Engineer: The target is a transposase family protein from Oscillatoriales, possibly a single domain of it. Its site is mostly strands and loops, with exposed aromatic and acidic side chains.

The target sequence is: MDFHLDSLLNLPNVTVFTHRQKSDHIILQLELLNDGIFCPYCQTYSDGVNQIRPILVRDLSISGQSIYLQVPRRQFYCKTCRRYSTESLVWMDMKRNYTLRYEEYIYEQVQELTIEKVSFKESLSIAAIEIILRRVRQRKAKLGKATKLKSYIQTVVSI

The starting design, a helical minibinder of 89 residues, is: MSEEAERLRREAKELKKQLYIAFARAGMTPDEAEFLRYAVRANREGRTPEDFRRFIAVLRRMLREPRAGGRVSPEFIQRQIEAIAEILQ

Here is the predicted structure of the unmutated complex.
């Protein structure tokens, strides 16, 4: 048993259980390394799974093929707090169907290509791309605020 | 056989839980992630003595070749090795 796909994927806390080749994309079926989560309210380890719904999440292409990750979206019940929590991951927002790095890639593409060209190339609607751009800009602004504390000059460039 | 297989499954699940908690709280290293990858795959394919021997081998490698960032104590790792060895008896 080897983990070559895990190395190519390069995401923390996952392993590729299997893959499925489709006509124009590859689905990587992921397993998470943890069976439970630390409750976000009390930090007690909770492994009481209430619901699992696999979701498809678009990631960066490999060798010209679109890659989708099949990710178990899990909801846990904390017996201590008597609350439900959906597991969060550091490399994607569970309310979205894109990895964070794919969103960054789209943002970079729009810097060099028209939005219409990116829309065609990536098979994304212009509306979807605009949402991605807003999300990436918000993340960059938050990072820029932290960096600004270490910098004496900050310039805001408007279009 | 079914009862023994069920016992081994329960013991392996508890072992993985304790190791995951320790690794996650201390900051997971590549060696610790590799161990958990073996554990996840063993869950899918069944729990055999070969799987437990593989767990021991990875844990022993972590004791021989400590890497920067590992914060789980060698004593804790040694206790897990001993617990797995006892399961194999």
């Amino acid at each position: 048993m080897d983990f070559h796909l895990d190395s190519l994927l390069n995401l923390p806390n996952v392993t590729v259980f299997t893959h499925r080749q489709k006509s124009d994309h590859i689905i990587l079926q992921l397993e998470l390394l943890n069976d439970g989560i630390f409750c976000p309210y009390c930090q007690t380890y909770s492994d009481g799974v209430n619901q699992i719904r696999p979701i498809l999440v678009r990631d960066l292409s490999i060798s010209g093929q679109s890659i989708y990750l099949q990710v178990p979206r899990r909801q846990f019940y904390c017996k201590t707090c008597r609350r439900y929590s959906t597991e969060s991951l550091v490399w994607m927002d569970m309310k979205r169907n894109y990895t964070l790095r794919y969103e960054e890639y789209i943002y970079e593409q729009v810097q060099e290509l028209t939005i219409e060209k990116v829309s065609f190339k990536e098979s994304l609607s212009i509306a979807a791309i605009e949402i991605i751009l807003r999300r990436v800009r918000q993340r960059k602004a938050k990072l820029g605020k932290a960096t600004k504390l270490k910098s004496y000059i900050q310039t805001v460039v408007s279009i | 056989m079914s009862e023994e297989a069920e016992r081994l499954r329960r013991e392996a699940k508890e072992l993985k839980k304790q190791l995951y908690i320790a690794f996650a709280r201390a900051g997971m290293t590549p060696d610790e992630a590799e161990f958990l990858r073996y554990a996840v795959r063993a869950n899918r394919e069944g729990r055999t003595p070969e799987d437990f021997r593989r767990f021991i081998a990875v844990l022993r490698r972590m004791l021989r070749e400590p890497r920067a960032g590992g914060r789980v104590s060698p004593e804790f790792i040694q206790r897990q090795i001993e617990a797995i060895a006892e399961i194999l008896q």

How do they meet?

Analyst: Binder helix 1 lies against target N34, D35, F38 and Y45, while helix 2 covers target F3, D6, T15, F17, E31 and L33. Every structure and binding outcome here comes from prediction rather than measurement.

Engineer: What does K16Q/K17R/L36M do to the binder?

Analyst: It brings a large predicted loss. In the parent sequence, binder K16 forms a salt bridge with target D35 and a hydrogen bond to the target's L33 backbone, while binder K17 and L36 touch target Y45 and L33, respectively. The candidate has no reliable placement. Glutamine cannot keep the salt bridge, which may matter, but the other substitutions could contribute.

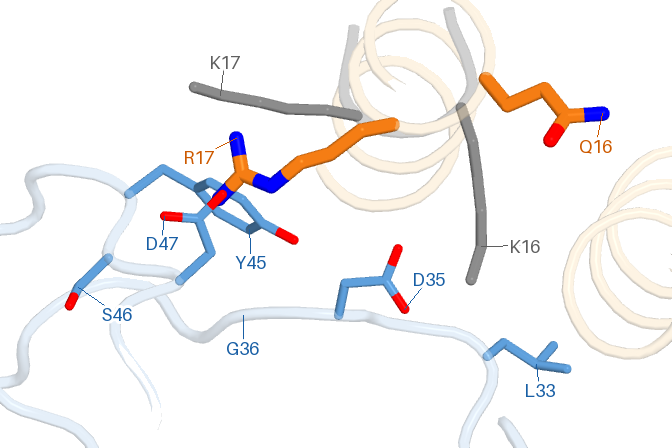
K16Q and K17R are overlaid on the parent pose near target L33, D35, Y45 and D47, with old side chains gray, new ones orange and target residues blue. Throughout, dashed lines are the polar contacts of just the one model drawn; the description keeps to bonds found in a majority of the models.

Engineer: And A57P, in helix 3?

Analyst: That is predicted to bind much more weakly. Binder A57 has no steady target contact, yet the docking becomes uncertain. Proline probably disrupts a helix that supports the binding face.

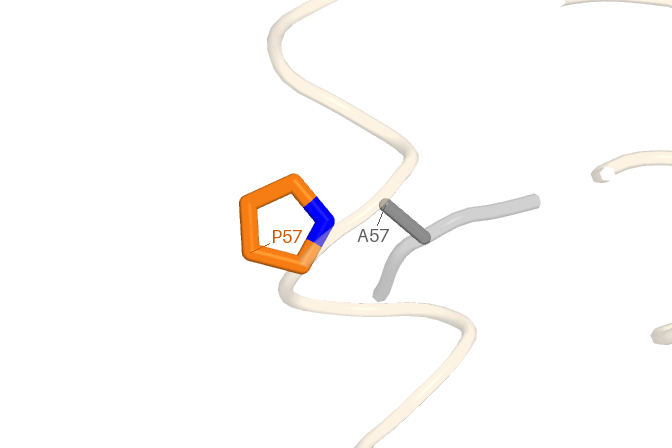
A57P is shown, with no target residue close enough to draw.

Engineer: How about Y20G/R25L/E45V?

Analyst: The predicted loss is large. Binder Y20 rests against target N34 and Y45, and binder R25 meets target F38 and hydrogen-bonds to the target's Q43 backbone. Binder E45 has no regular partner. No dependable complex emerges. Glycine removes a ring and may loosen helix 1, though its effect is not isolated.

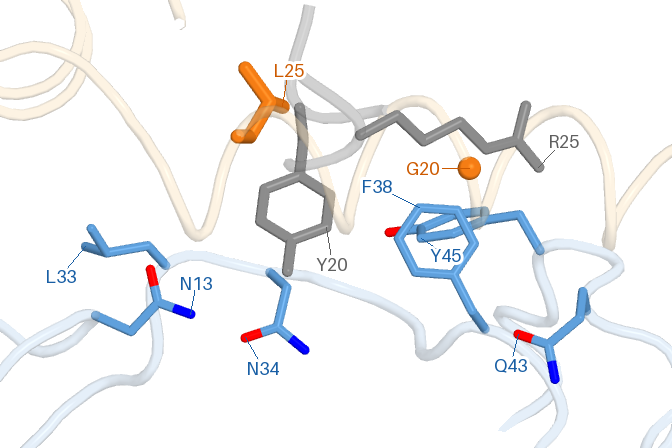
Y20G and R25L are overlaid on the parent pose near target N34, F38, Q43 and Y45.

Engineer: What about F76Y, in helix 4?

Analyst: It is predicted to bind more weakly. Binder F76 makes no lasting contact with the target, so contacts do not explain why the placement becomes doubtful. The added hydroxyl may disturb the binder's own packing.

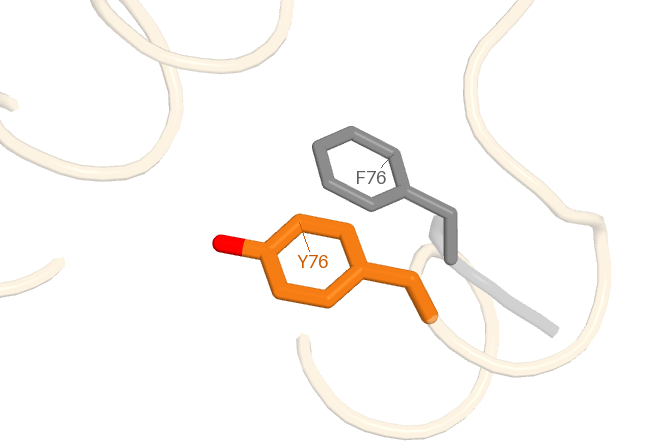
F76Y appears without any target residue in drawing range.

Engineer: What happens with K17M/I21A, both in helix 1?

Analyst: A large predicted loss follows. Both original side chains lean on target Y45, and binder I21 also covers target F38. The candidate finds no convincing fit, perhaps because alanine is too small to span those rings, although methionine may share the blame.

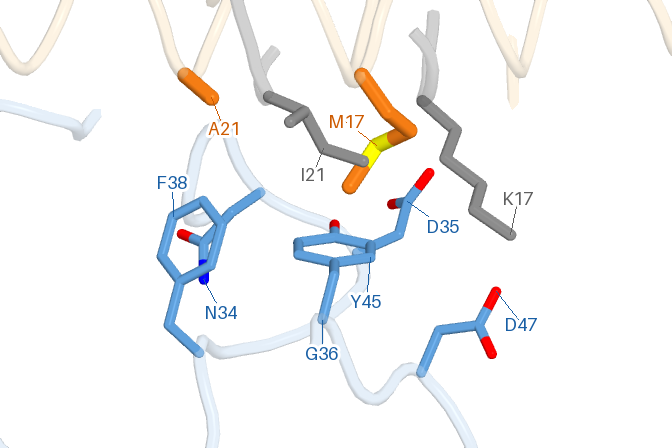
K17M and I21A are laid onto the parent pose beside target F38, Y45 and D47.

Engineer: And I21T/R41D?

Analyst: This candidate is predicted to bind far more weakly, and its position is unresolved. Threonine offers target F38 and Y45 less nonpolar surface. Binder R41 normally touches target M1 and F3 and hydrogen-bonds to target T15, whereas aspartate is shorter and brings negative charge toward an acidic region. Either substitution could be responsible.

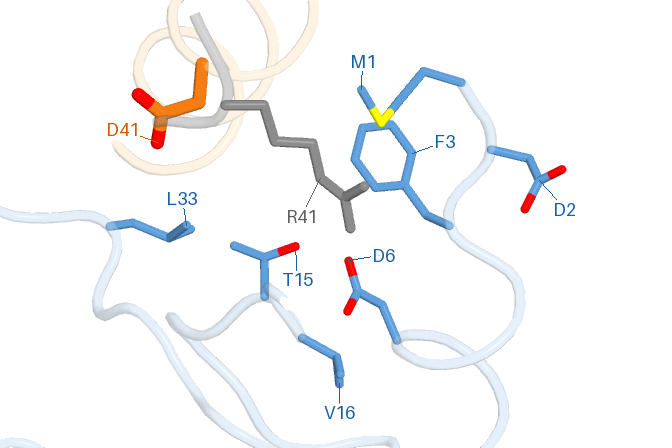
R41D is laid onto the parent pose near target M1, D2, F3, D6 and T15.

Engineer: How does Y20Q/R41K fare?

Analyst: It gives a predicted loss, with no trustworthy docking. Glutamine lacks the ring that lies against target N34 and Y45. Lysine keeps the charge but lacks arginine's flat, hydrogen-bonding tip, which may suit target F3 and T15. The two effects cannot be separated.

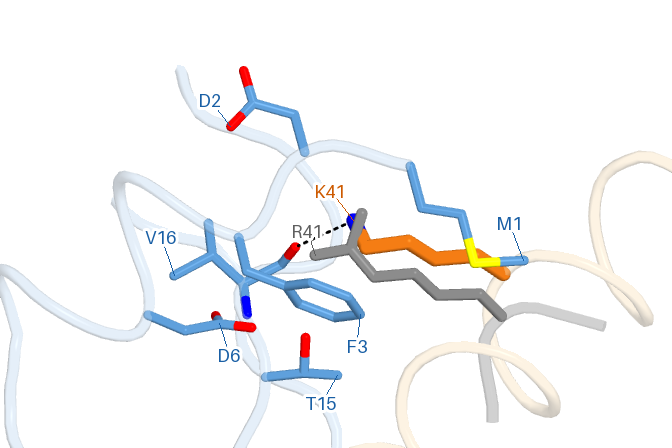
R41K is shown with target M1, F3, D6 and T15.

Engineer: What of E34Q/F55L?

Analyst: That yields a predicted gain and becomes the parent sequence. In helix 2, binder E34 has no steady contact, while the new glutamine just grazes target F3. Binder position 55, in helix 3, stays out of the interface. Removing a negative charge near an acidic target may help, as may altered internal packing.

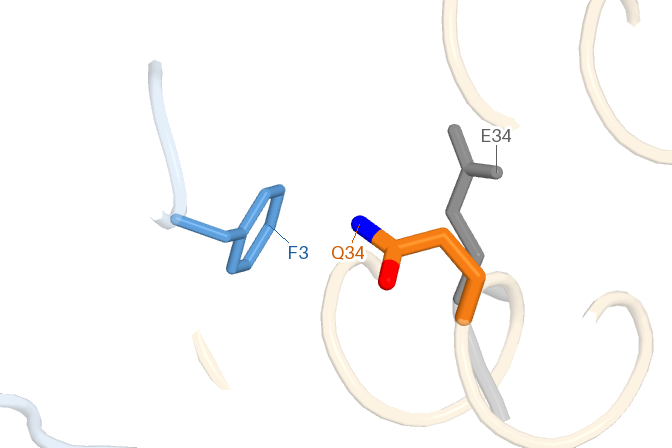
E34Q is shown beside target F3.

Engineer: And Y20F/E45N on that parent?

Analyst: Predicted binding is about unchanged, so the parent stays. Phenylalanine keeps the contacts with target N34 and Y45, suggesting that the ring matters more than the hydroxyl. Binder position 45 loses a faint touch on target M1. Elsewhere, binder Q34 settles against target F3, while binder R37 and R41 lose hydrogen bonds to the backbone of target V14 and V16.

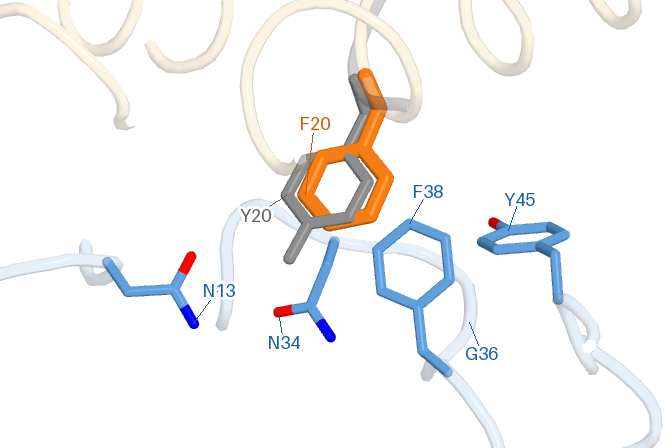
Y20F is shown among target N34, F38 and Y45.

Engineer: What does V40P do?

Analyst: It causes a large predicted loss. Binder V40 sits against target T15, E31 and L33, and with proline no clear binding mode remains. Lacking a backbone amide hydrogen, proline likely distorts helix 2 just where it meets the target.

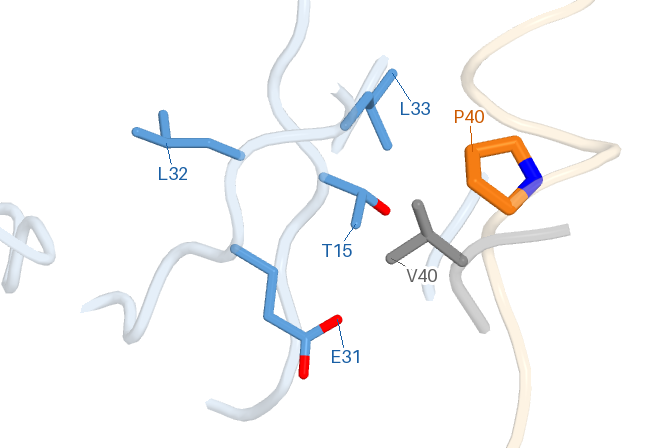
V40P is shown with target T15, E31 and L33.

Engineer: How about E6R/G69R/R79A?

Analyst: It is predicted to bind more tightly and is carried forward. These positions, in helix 1, a loop and helix 4, have no steady target contact before or after. Binder K13 gains contact with target D35, and binder Y20 with target L33, while binder L36 eases off target L33 and binder V40 leaves target T15. A more positive binder may suit the acidic site, but no single substitution can be credited.

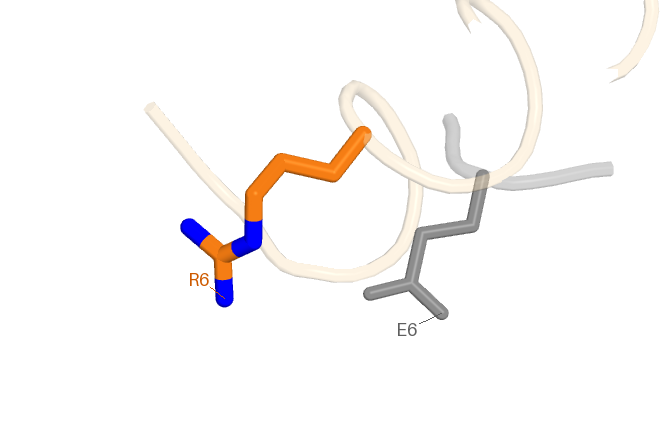
E6R is shown, with no target residue near enough to include.

Engineer: And I21K by itself?

Analyst: The result is a large predicted loss. Isoleucine bridges target F38 and Y45, whereas the lysine candidate cannot be placed reliably. Since this substitution stands alone, it is good evidence that the aromatic patch prefers a nonpolar partner here.

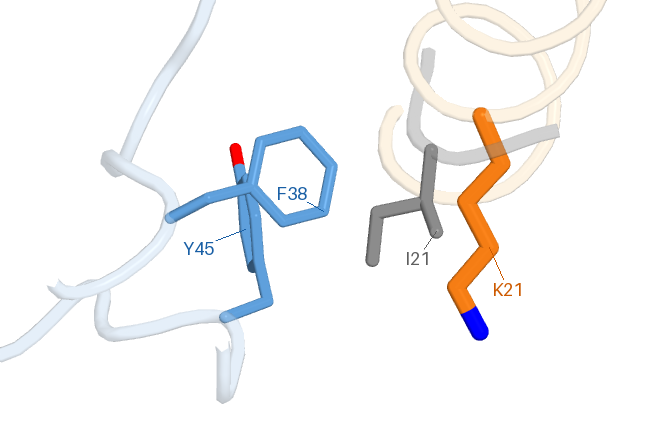
I21K is overlaid on the parent pose beside target F38 and Y45.

Engineer: What comes of L36D/L88Y?

Analyst: It is predicted to bind much more weakly. Binder L36 only brushes target L33 in this parent, and binder L88, in helix 4, has no consistent contact. The candidate's docking is uncertain. A charge beside the target's leucine, or a bulky tyrosine disturbing the fold, could account for that.

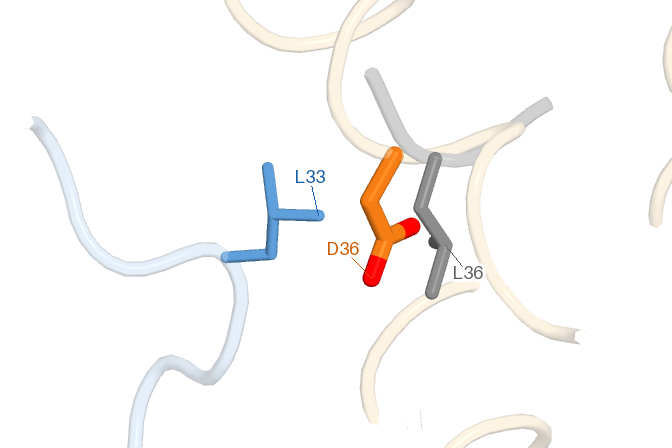
L36D is shown next to target L33.

Engineer: And V40L/E45D?

Analyst: That produces a large predicted loss, with no settled placement. Binder V40 fits against target E31 and L33, where leucine may be too large. Binder E45 has no stable partner, but aspartate favors helices less than glutamate does, so crowding is only one possibility.

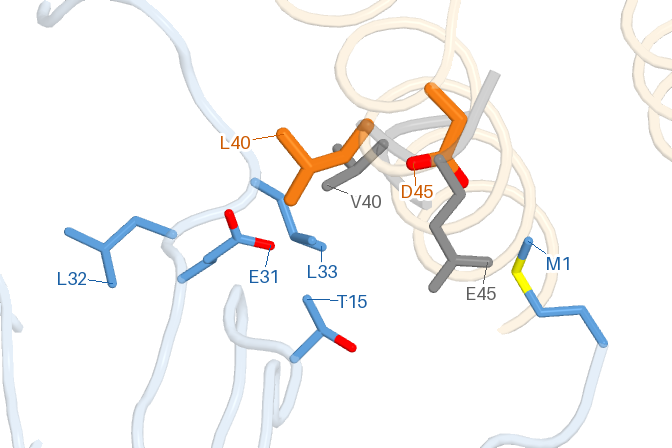
V40L and E45D are shown with target M1, T15, E31 and L33.

Engineer: What about N43L, in helix 2?

Analyst: This is a predicted gain, and it becomes the parent sequence. Neither side chain holds a target contact. Binder L36 regains target L33 and binder Y38 meets target M1, while binder K13, Y20 and R37 lose their packing against target D35, L33 and D6, respectively. Leucine favors helices more than asparagine does, so it may steady helix 2.

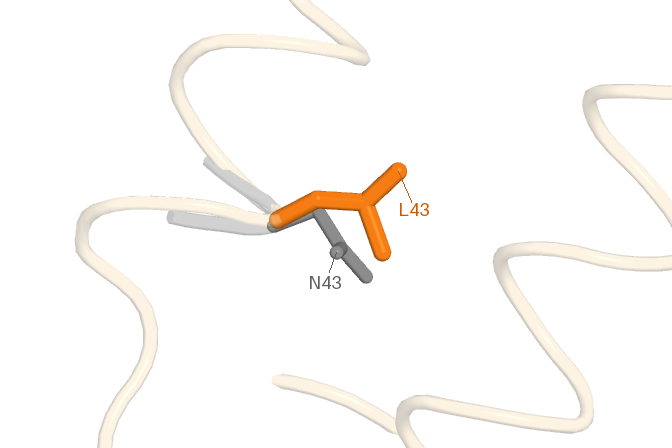
N43L appears with no target residue within drawing distance.

Engineer: How does I21R/R25A/T29D do?

Analyst: It is predicted to bind far more weakly, without a credible bound arrangement. Binder I21 and R25 both cover target F38, with the isoleucine also reaching target Y45. Binder T29 lies in a loop without steady contact. Disrupted aromatic packing would fit the other candidates that replace binder I21, though this one does not isolate it.

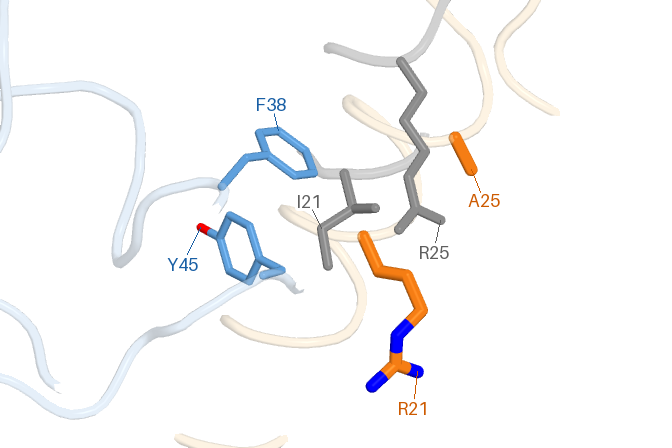
I21R and R25A are laid onto the parent pose near target F38 and Y45.

Engineer: And P49A?

Analyst: There is essentially no predicted change, and the parent is kept. Neither proline nor alanine at this helix 3 position engages the target.

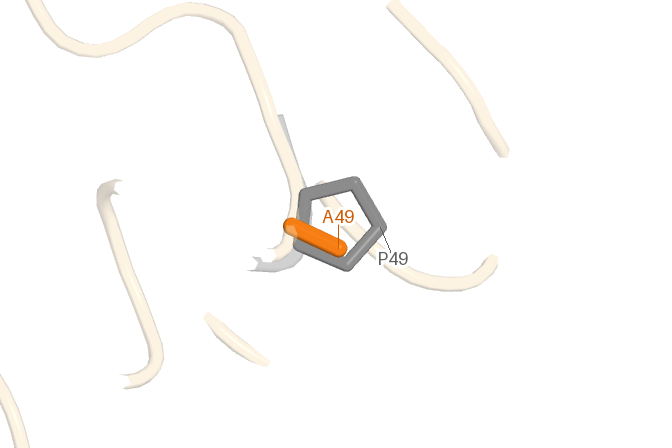
P49A is shown, with no target residue close enough to appear.

Engineer: Which design is best overall?

Analyst: The one carrying E6R/E34Q/N43L/F55L/G69R/R79A. It is predicted to bind much more tightly than the starting design, and its interface is modelled with confidence.

Its sequence is: MSEEARRLRREAKELKKQLYIAFARAGMTPDEAQFLRYAVRALREGRTPEDFRRLIAVLRRMLREPRARGRVSPEFIQAQIEAIAEILQ

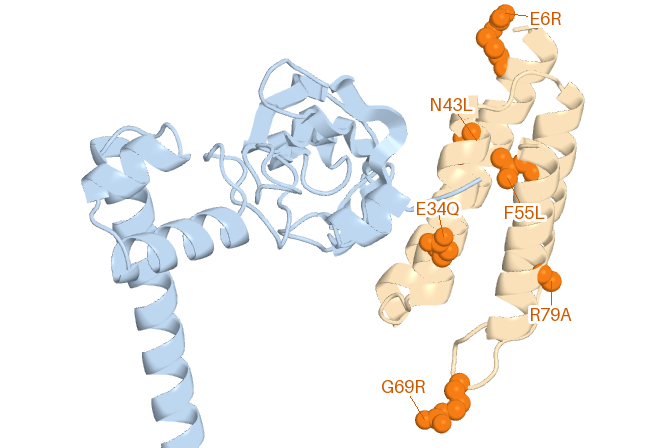
The whole final complex shows the target in pale blue and the binder in pale orange, with side chains that differ from the start as orange spheres.

Engineer: So what does this target want from a binder?

Analyst: The predictions favor nonpolar contacts bordered by positive charges. On helix 1, that means an aromatic ring at binder position 20 against target N34 and Y45, and isoleucine at binder position 21 across target F38 and Y45, with binder A24 and R25 also covering target F38. Binder K16 and K17 form salt bridges with target D35 and D47.

On helix 2, binder L36 and the compact V40 meet target L33, and binder R37 and R44 pair with target D6 and E31. Binder Y38 and R41 cover target M1 and F3, and binder L88 reaches target M1 from helix 4.

The predictions disfavor prolines within helices 2 and 3 at binder positions 40 and 57, a charge at 21 and tyrosine at 76. Less certainly, since these come with other substitutions, they disfavor losing the ring at binder position 20, acids at 36 or 41, and extra bulk at 40. The predicted gains all come from keeping the main contact residues and changing positions outside them, plausibly through less negative charge and steadier helices.